# Mutating a minibinder against cytidine deaminase

The target was a bacterial cytidine deaminase.

Target sequence: MKKTNPAKRTSRSNKPEKRTERRKTMTDRDLAALACHAMTKAYAPYSRFQVGAALLCADGTVYTGCNIENAAYGPTVCAERVAFFSAVRDGEREFVKIAVVGGLEGKIVSFTHPCGVCRQVMREFCRDDFEILAFDGKTVRSSTLIEMLPDSFSPSDLSPSQSTKEDDPCA

Starting binder: NENELEIRILSLTEDELIVDMRLNGEDFYVEADRYDDDGAWFAYLPEDGLRVWLPLERGEIQYVYIIIEEGILPFSKEEIRPLN

Predicted starting complex, target first:
């Protein structure tokens, strides 16, 4: 029998509602794969350490970024900021998770975590439960923003009226 | 790379990407959906436990990422062989 792939198109698990759910569900490994591809586009001639990021928005849109180094070092832009600024420029304001991957000459052998500057950028736009995914070539590890940046300066510090819960400051 | 990937593109249009794929000697018929306007295509093969990402640039596959239970298998353009 010639393999026209009827099982792939018409498999017993390929019902319309399952296909719809499949298209809506971005897995952590999917997001890591998109970050891996973004990493291949990095401009990192000085460190040779390439980083990729894939940012998942609440509406299901994904924005990617890669690090873009500068000879003066200070103007270097991390992969996460490229992804966030692209998303924010397009009007996105609600974010679910980001995958960050990295490696020397693009070879992923360990977890790569956001630097402190990028964690502060996440604090500007993201809730405490925003997930930060790292991928070491085999395993995806998840942390929340509050776990990775506790007690941070945030937009609420510039809006004193938002702290007027007089009876329960912990609510 | 300890894995072998062979691909033959059967159809590529604005709305359709269909490939024959051989991963480590096992054959798959992959019908991918366009994920975005930036050349990303995606296929979910639930009976085989595979999720497949195929980034294209200018109509050419640049990478293939095959997601399995154990992780992500990346294949660069140079690591992908033609399927004959």
């Amino acid at each position: 029998m010639k393999k026209t792939n009827p099982a792939k198109r018409t498999s017993r698990s390929n019902k319309p509602e399952k296909r719809t759910e499949r298209r809506k569900t971005m897995t952590d490994r999917d997001l890591a794969a998109l970050a891996c591809h973004a990493m291949t586009k990095a401009y990192a001639p000085y460190s040779r350490f390439q980083v990729g990021a894939a940012l998942l928005c609440a509406d299901g849109t994904v924005y990617t970024g890669c690090n873009i180094e500068n000879a003066a070092y200070g103007p270097t832009v991390c992969a996460e900021r490229v992804a966030f600024f692209s998303a924010v420029r397009d009007g996105e304001r609600e974010f679910v998770k980001i995958a960050v991957v990295g490696g020397l000459e693009g070879k992923i052998v360990s977890f790569t975590h956001p630097c402190g500057v990028c964690r502060q950028v996440m604090r500007e736009f993201c809730r405490d439960d925003f997930e930060i995914l790292a991928f070491d070539g085999k395993t995806v590890r998840s942390s929340t923003l509050i776990e990775m940046l506790p007690d941070s300066f945030s937009p609420s510090d510039l809006s004193p009226s938002q702290s007027t819960k007089e009876d329960d400051p912990c609510a | 790379n300890e894995n072998e990937l062979e691909i033959r593109i059967l159809s590529l249009t604005e709305d359709e990407l269909i490939v024959d794929m051989r991963l480590n000697g096992e054959d798959f018929y992959v019908e991918a959906d366009r994920y975005d306007d930036d050349g990303a295509w995606f296929a979910y093969l639930p009976e085989d436990g595979l999720r497949v990402w195929l980034p294209l640039e200018r109509g050419e596959i640049q990478y293939v990422y095959i997601i399995i239970e154990e992780g992500i298998l990346p294949f660069s353009k140079e690591e992908i062989r033609p399927l004959n």

All structures and outcomes described here were computed predictions, and none was measured.

## 1. Y63S+Y65L

On binder strand 6, Tyr63 rested against target Thr40, while Tyr65 covered target Ala33, Cys36 and His37 and hydrogen-bonded to the His37 backbone. Per the model, Y63S+Y65L probably impaired recognition severely, and the starting binder remained the parent sequence. In a shifted pose, Ser63 had no steady partner and Leu65 reached only target Ala33 and Cys36. The smaller side chains apparently covered too little of this helix, despite a new backbone hydrogen bond from binder Ile68 to target Arg29.

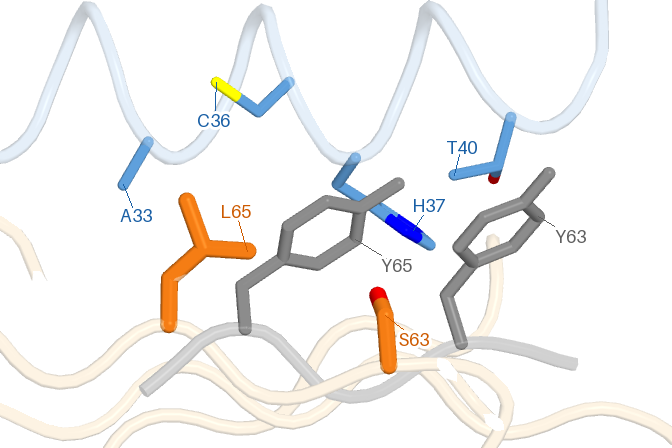
Y63S+Y65L beside target Ala33, Cys36, His37 and Thr40, with old side chains gray, new ones orange and target residues blue. These views use one predicted model apiece and draw its polar contacts as dashes; some don't hold up in repeat predictions, and the text doesn't count them.

## 2. W53F+I67S

Binder Trp53, on strand 5, lay across target Met26, Asp30, Ala33 and Leu34 and hydrogen-bonded to Asp30. Binder Ile67, on strand 6, touched target Arg29 and Asp30. With W53F+I67S in place, predicted engagement was far worse than with the parent sequence. The mutant could not be placed reliably. Phenylalanine lacks the indole NH and serine offers little nonpolar surface, so either loss may have been responsible.

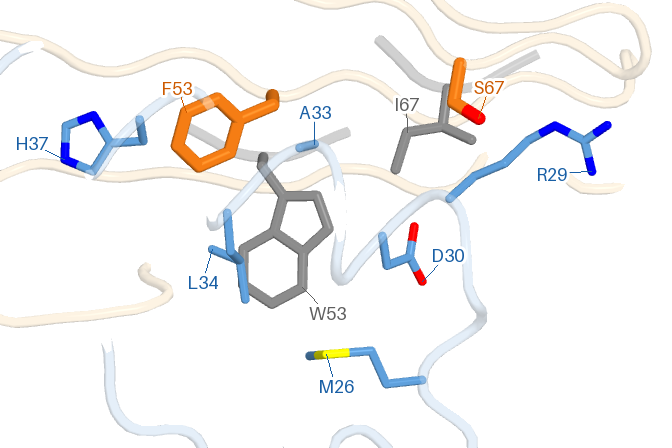
W53F+I67S with target Met26, Arg29, Asp30, Ala33, Leu34 and His37.

## 3. Y29D

Tyr29, on binder strand 3, had no lasting target contact. The modelled complex bearing Y29D was likely about as tight as that of the parent sequence, which was retained. Asp29 also found no partner, suggesting that this side chain contributed little. The pose shifted, and the bond from binder Ile68 to target Arg29 appeared without evident benefit.

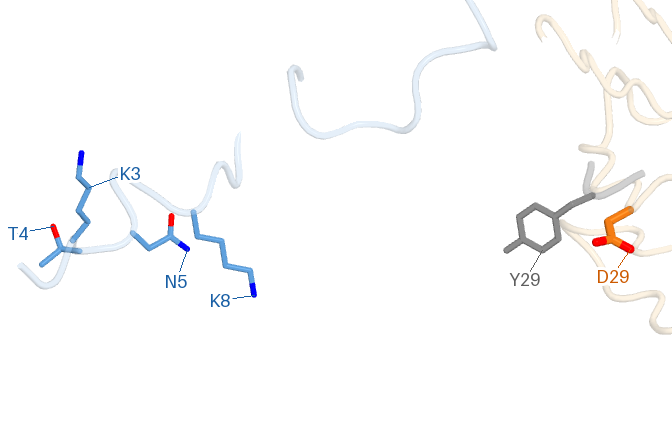
Y29D near target Lys3, Thr4, Asn5 and Lys8.

## 4. F42D+Y63R

Binder Phe42, on strand 4, grazed target Arg22 and Asp30, and binder Tyr63 met target Thr40. According to the model, F42D+Y63R probably weakened recognition greatly. No dependable pose emerged. A carboxylate near target Asp30 may have been repelled, or flexible arginine may have replaced the ring poorly.

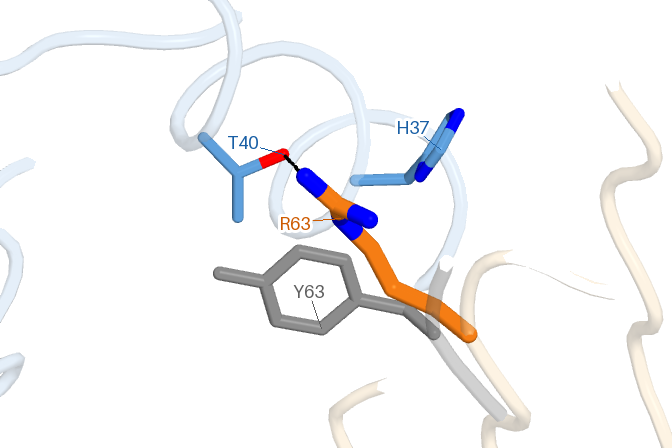
Y63R with target His37 and Thr40.

## 5. D33E

Asp33, on binder strand 3, formed a salt bridge with target Arg22. With D33E in place, the target was predicted to be engaged about as well as before, and the mutation was not kept. Glu33 preserved the bridge in a shifted pose, so charge seemed to matter more than length.

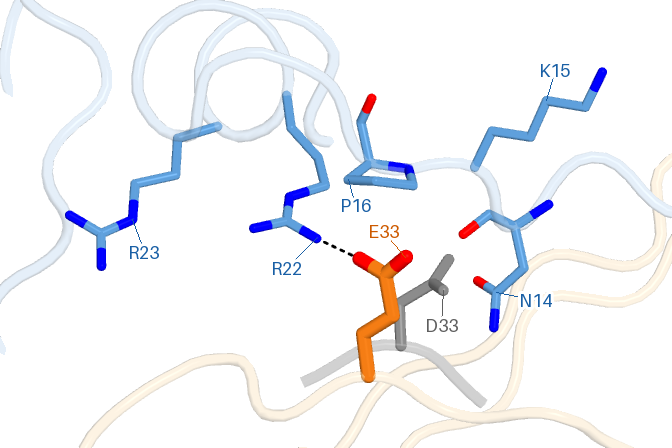
D33E with target Asn14, Lys15, Pro16, Arg22 and Arg23.

## 6. E47K

Glu47, in a binder loop, brushed target Ser11. The computed complex bearing E47K was likely no tighter or looser, so the parent sequence stood. The pose moved and Lys47 made no steady contact. The position was presumably too peripheral for charge reversal to matter.

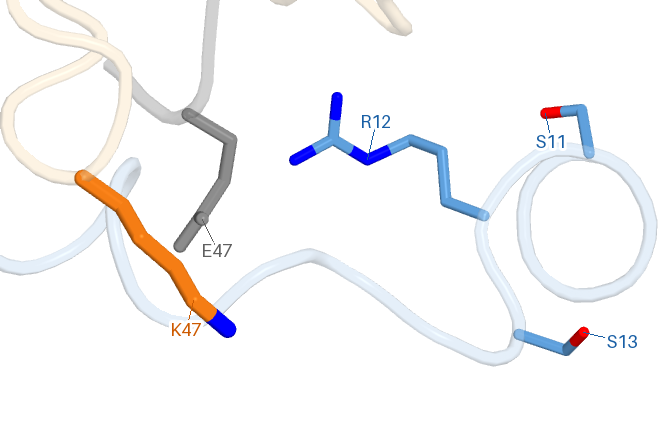
E47K near target Ser11, Arg12 and Ser13.

## 7. E31W+I67W

Binder Glu31, on strand 3, had no steady partner, whereas binder Ile67 sat against target Arg29 and Asp30. Per the model, E31W+I67W probably damaged recognition badly. The binder's placement became uncertain. Tryptophan may have been too bulky for the space isoleucine filled, although E31W could have contributed.

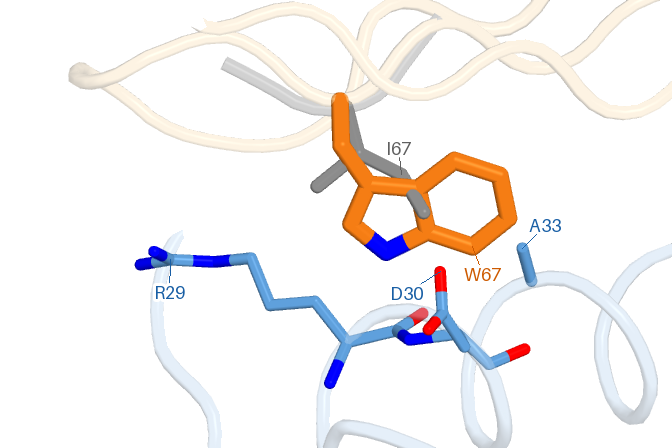
I67W, laid onto the parent sequence's pose, with target Arg29, Asp30 and Ala33.

## 8. Y44N+I72D

Tyr44, on binder strand 4, lacked a stable contact, while Ile72, on binder strand 7, leaned on target Arg29 and Phe135. With Y44N+I72D in place, modelled engagement fell far below that of the parent sequence. No reliable complex was obtained. One plausible cause was the cost of burying a charge beside target Phe135, even with an arginine nearby.

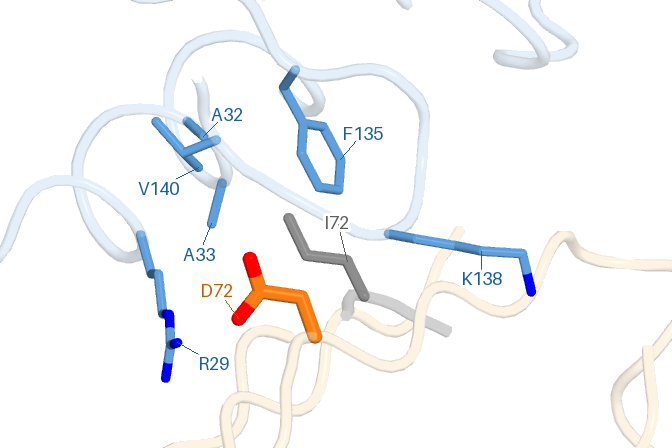
I72D with target Arg29, Ala32, Ala33, Phe135, Lys138 and Val140.

## 9. W53N+G71Q

Binder Trp53 spanned target Met26, Asp30, Ala33 and Leu34, and Gly71, on binder strand 7, skimmed target Arg29 and Lys138. The predicted complex bearing W53N+G71Q was likely far looser than with the parent sequence. Its geometry was unresolved. Asparagine probably could not replace the broad indole surface, though neither mutation at position 53 was made alone.

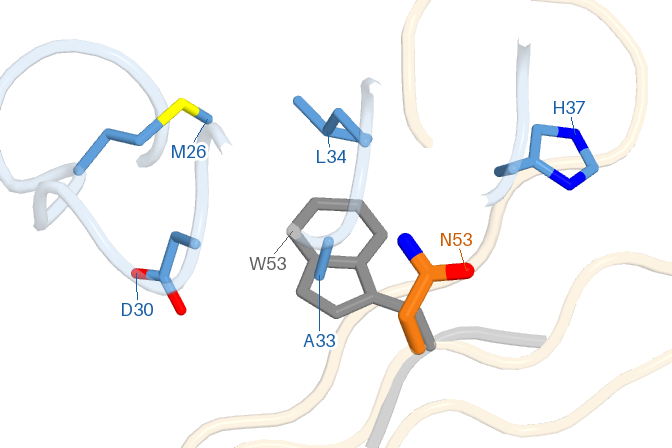
W53N with target Met26, Asp30, Ala33, Leu34 and His37.

## 10. Y35V+Y65M

Tyr35, in a binder loop, touched target Met26, and binder Tyr65 lay along target Ala33, Cys36 and His37. The model indicated that Y35V+Y65M probably impaired recognition severely. It offered no trustworthy pose. Both replacements were nonpolar, suggesting that at least one site needed the reach or flat face of a ring.

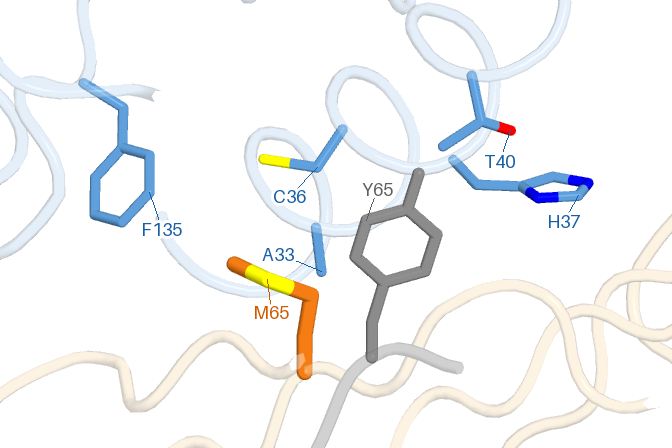
Y65M with target Ala33, Cys36, His37, Thr40 and Phe135.

## 11. F28Y+Y35F

Phe28, on binder strand 3, made no steady contact, and binder Tyr35 rested only on target Met26. With F28Y+Y35F in place, the target was predicted to be engaged better, and this mutant became the parent sequence. Tyr28 remained unengaged, but in a shifted pose Phe35 reached target Met26, Leu34 and Val62, and binder Ile68 gained its backbone bond to target Arg29. Losing the hydroxyl plausibly let the ring settle into this nonpolar patch, although a contribution from F28Y could not be excluded.

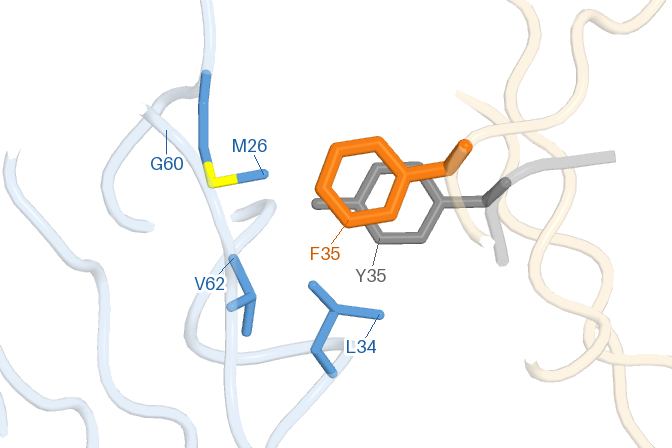
Y35F with target Met26, Leu34, Gly60 and Val62.

## 12. G71D

Binder Gly71 lay just within reach of target Arg29 and Lys138. The modelled complex bearing G71D was likely looser than with the parent sequence. Asp71 formed no salt bridge and merely grazed target Arg29. As the pose shifted, binder Ile68 and Glu69 lost their backbone hydrogen bonds to that arginine, while binder Glu70 gained one. Glycine may have allowed a backbone shape that larger residues disturb.

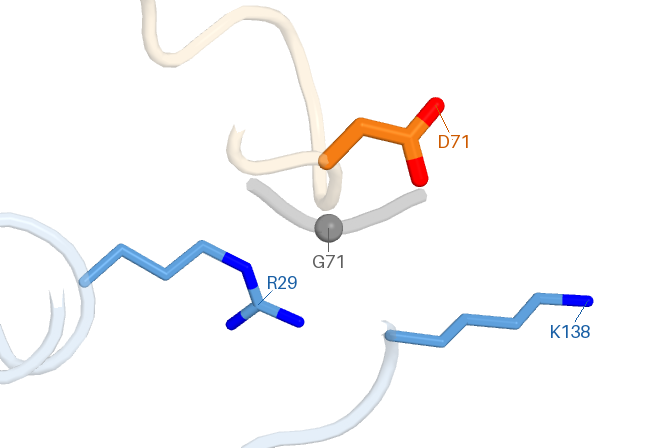
G71D with target Arg29 and Lys138.

## 13. E31Y+R51G

Binder Glu31 now brushed target Ser13, Asn14 and Lys15. Arg51, on binder strand 5, lay against target Thr27 and Asp30, forming a salt bridge with the latter. Per the model, E31Y+R51G probably reduced recognition sharply. The mutant had no convincing placement. Loss of the arginine's charge pairing and packing was a likely cause, though not an isolated one, and glycine also tends to destabilize strands.

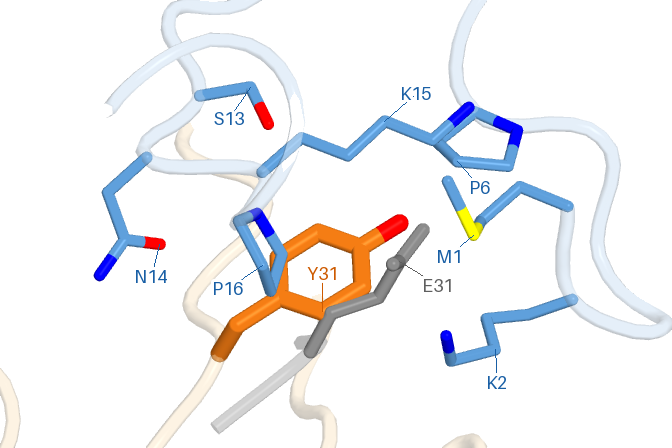
E31Y near target Met1, Lys2, Pro6, Ser13, Asn14, Lys15 and Pro16.

## 14. Y44F+G71P

Binder Tyr44 lightly touched target Asn14, as binder Gly71 did target Arg29 and Lys138. With Y44F+G71P in place, computed engagement was far worse than with the parent sequence. No pose could be trusted. Since Y44F removed only a hydroxyl, the likelier explanation was that proline distorted the backbone beside target Arg29.

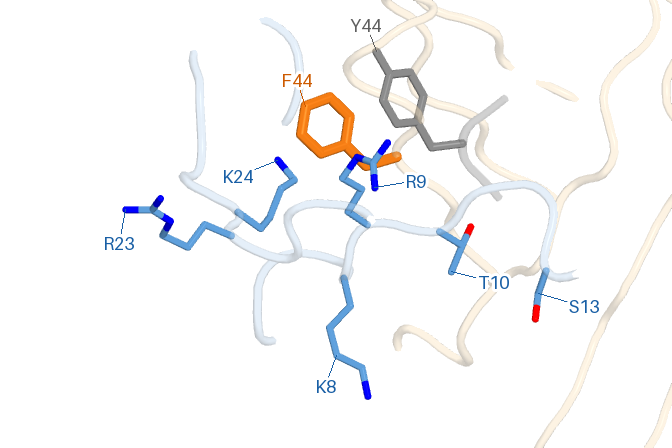
Y44F near target Lys8, Arg9, Thr10, Ser13, Arg23 and Lys24.

## 15. I9M+Y63H

Ile9, on binder strand 1, had no lasting target contact, and binder Tyr63 sat on target Thr40. The predicted complex bearing I9M+Y63H was likely tighter, and both mutations entered the parent sequence. The pose shifted, but Met9 had no partner and His63 still met target Thr40, so the contacts did not explain the gain.

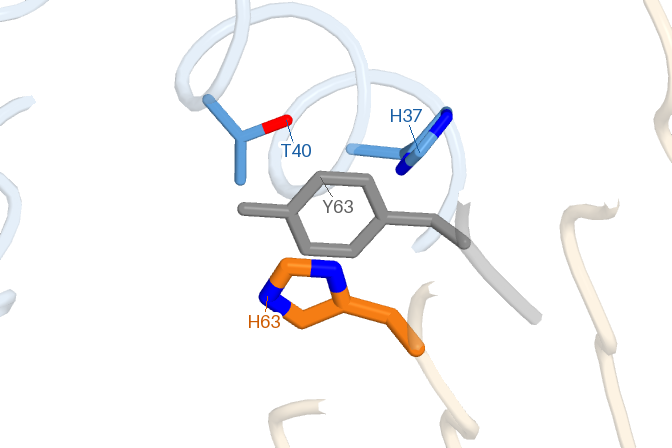
Y63H with target His37 and Thr40.

## 16. P55F

Pro55, on binder strand 5, touched target His37. Per the model, P55F probably enhanced recognition, and it was carried forward. In an adjusted pose, Phe55 contacted target Leu34 as well as His37, and binder His63 also reached that histidine. The larger ring probably extended the nonpolar contact along the helix, and removing proline may also have suited the strand.

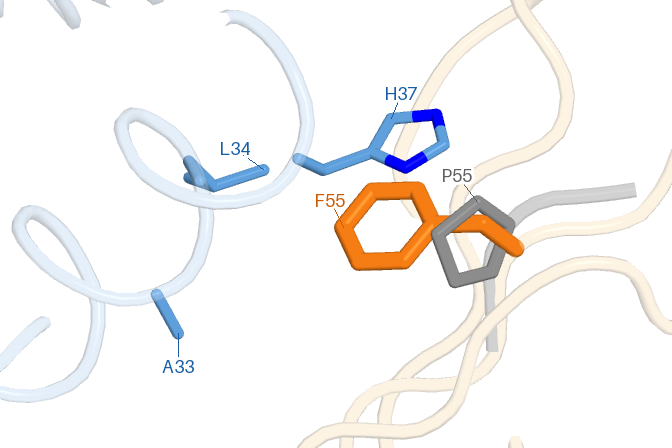
P55F with target Ala33, Leu34 and His37.

## 17. Y44P+E69D

Binder Tyr44 had no steady partner, while Glu69, in a binder loop, made a backbone hydrogen bond to target Arg29. With Y44P+E69D in place, predicted engagement roughly matched that of the parent sequence, which was retained. Although the pose moved, Pro44 stayed unengaged and Asp69 kept the bond, presumably because a main-chain interaction depends little on side-chain length.

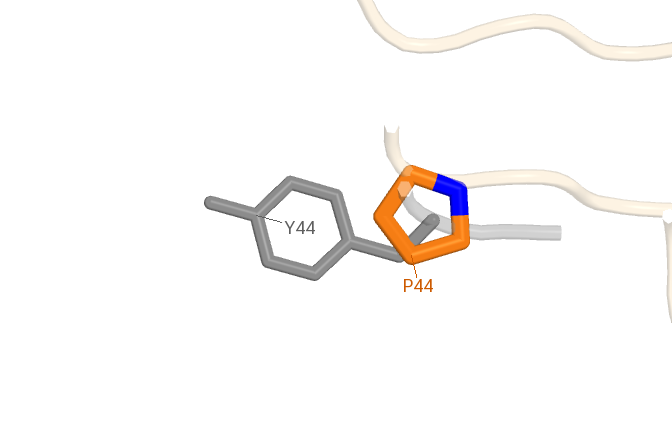
Y44P, with no target residue close enough to be drawn.

## 18. E70Y

Glu70, in the same binder loop, made glancing contact with target Arg29 and Lys138. The modelled complex bearing E70Y was likely no different in strength, and the mutation was not kept. In a shifted pose Tyr70 touched the same residues just as lightly, suggesting that neither charge nor ring contributed much here.

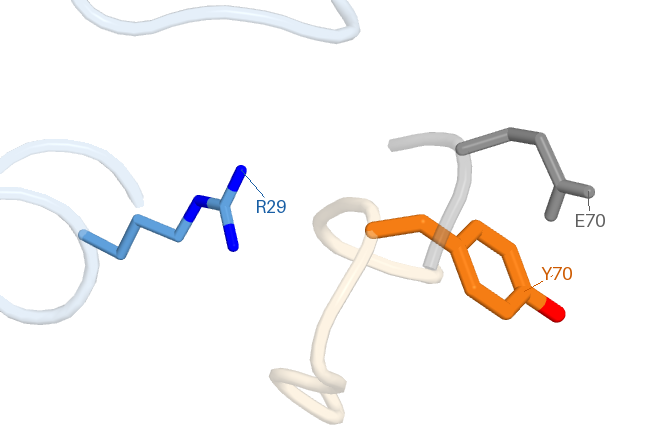
E70Y with target Arg29.

## The final binder and what the predictions favored

The best design carried I9M+F28Y+Y35F+P55F+Y63H. It had a confidently modelled interface and was predicted to engage the target far better than the starting binder.

Final sequence: NENELEIRMLSLTEDELIVDMRLNGEDYYVEADRFDDDGAWFAYLPEDGLRVWLFLERGEIQHVYIIIEEGILPFSKEEIRPLN

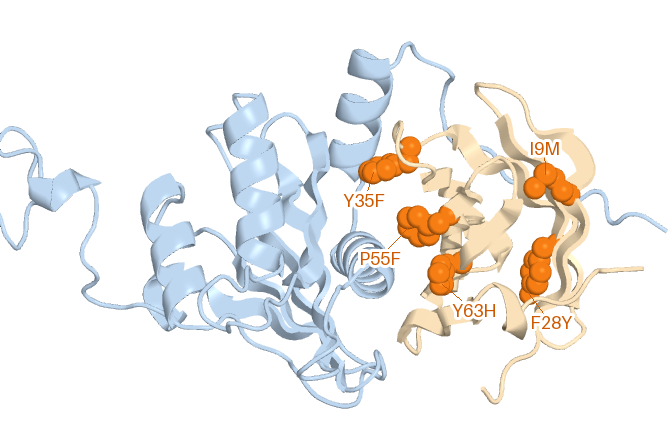
The whole final complex, with the target pale blue, the binder pale orange and side chains that differ from the start as orange spheres.

The predictions favored a binder that laid rings along the target helix running from Arg29 to Thr40. Binder Trp53 covered target Met26, Asp30, Ala33 and Leu34. Phenylalanine suited binder position 35, against target Arg22, Met26, Leu34 and Val62, and position 55, against target Leu34 and His37; only the latter gain was traced to a single mutation. Binder Tyr65 covered target Ala33, Cys36 and His37, and binder His63 met target His37 and Thr40.

The target's charged residues called for specific partners. Target Asp30 took a salt bridge from binder Arg51 and a hydrogen bond from binder Trp53, while Arg51 also bonded to the backbone of target Thr25. Target Arg29 was held by the binder's main chain at positions 68 and 69 and by nonpolar Ile67 and Ile72, the latter also reaching target Ala32, Ala33 and Phe135.

Binder positions 29, 33, 44, 47, 69 and 70 each tolerated a substitution without benefit. The predictions disfavored replacing binder Gly71, even with a seemingly complementary charge. On the less direct evidence of paired mutations, they also argued against shrinking binder Trp53, removing Arg51, giving up the rings at 35, 63 or 65, making position 67 much smaller or larger, and placing aspartate at 42 or 72.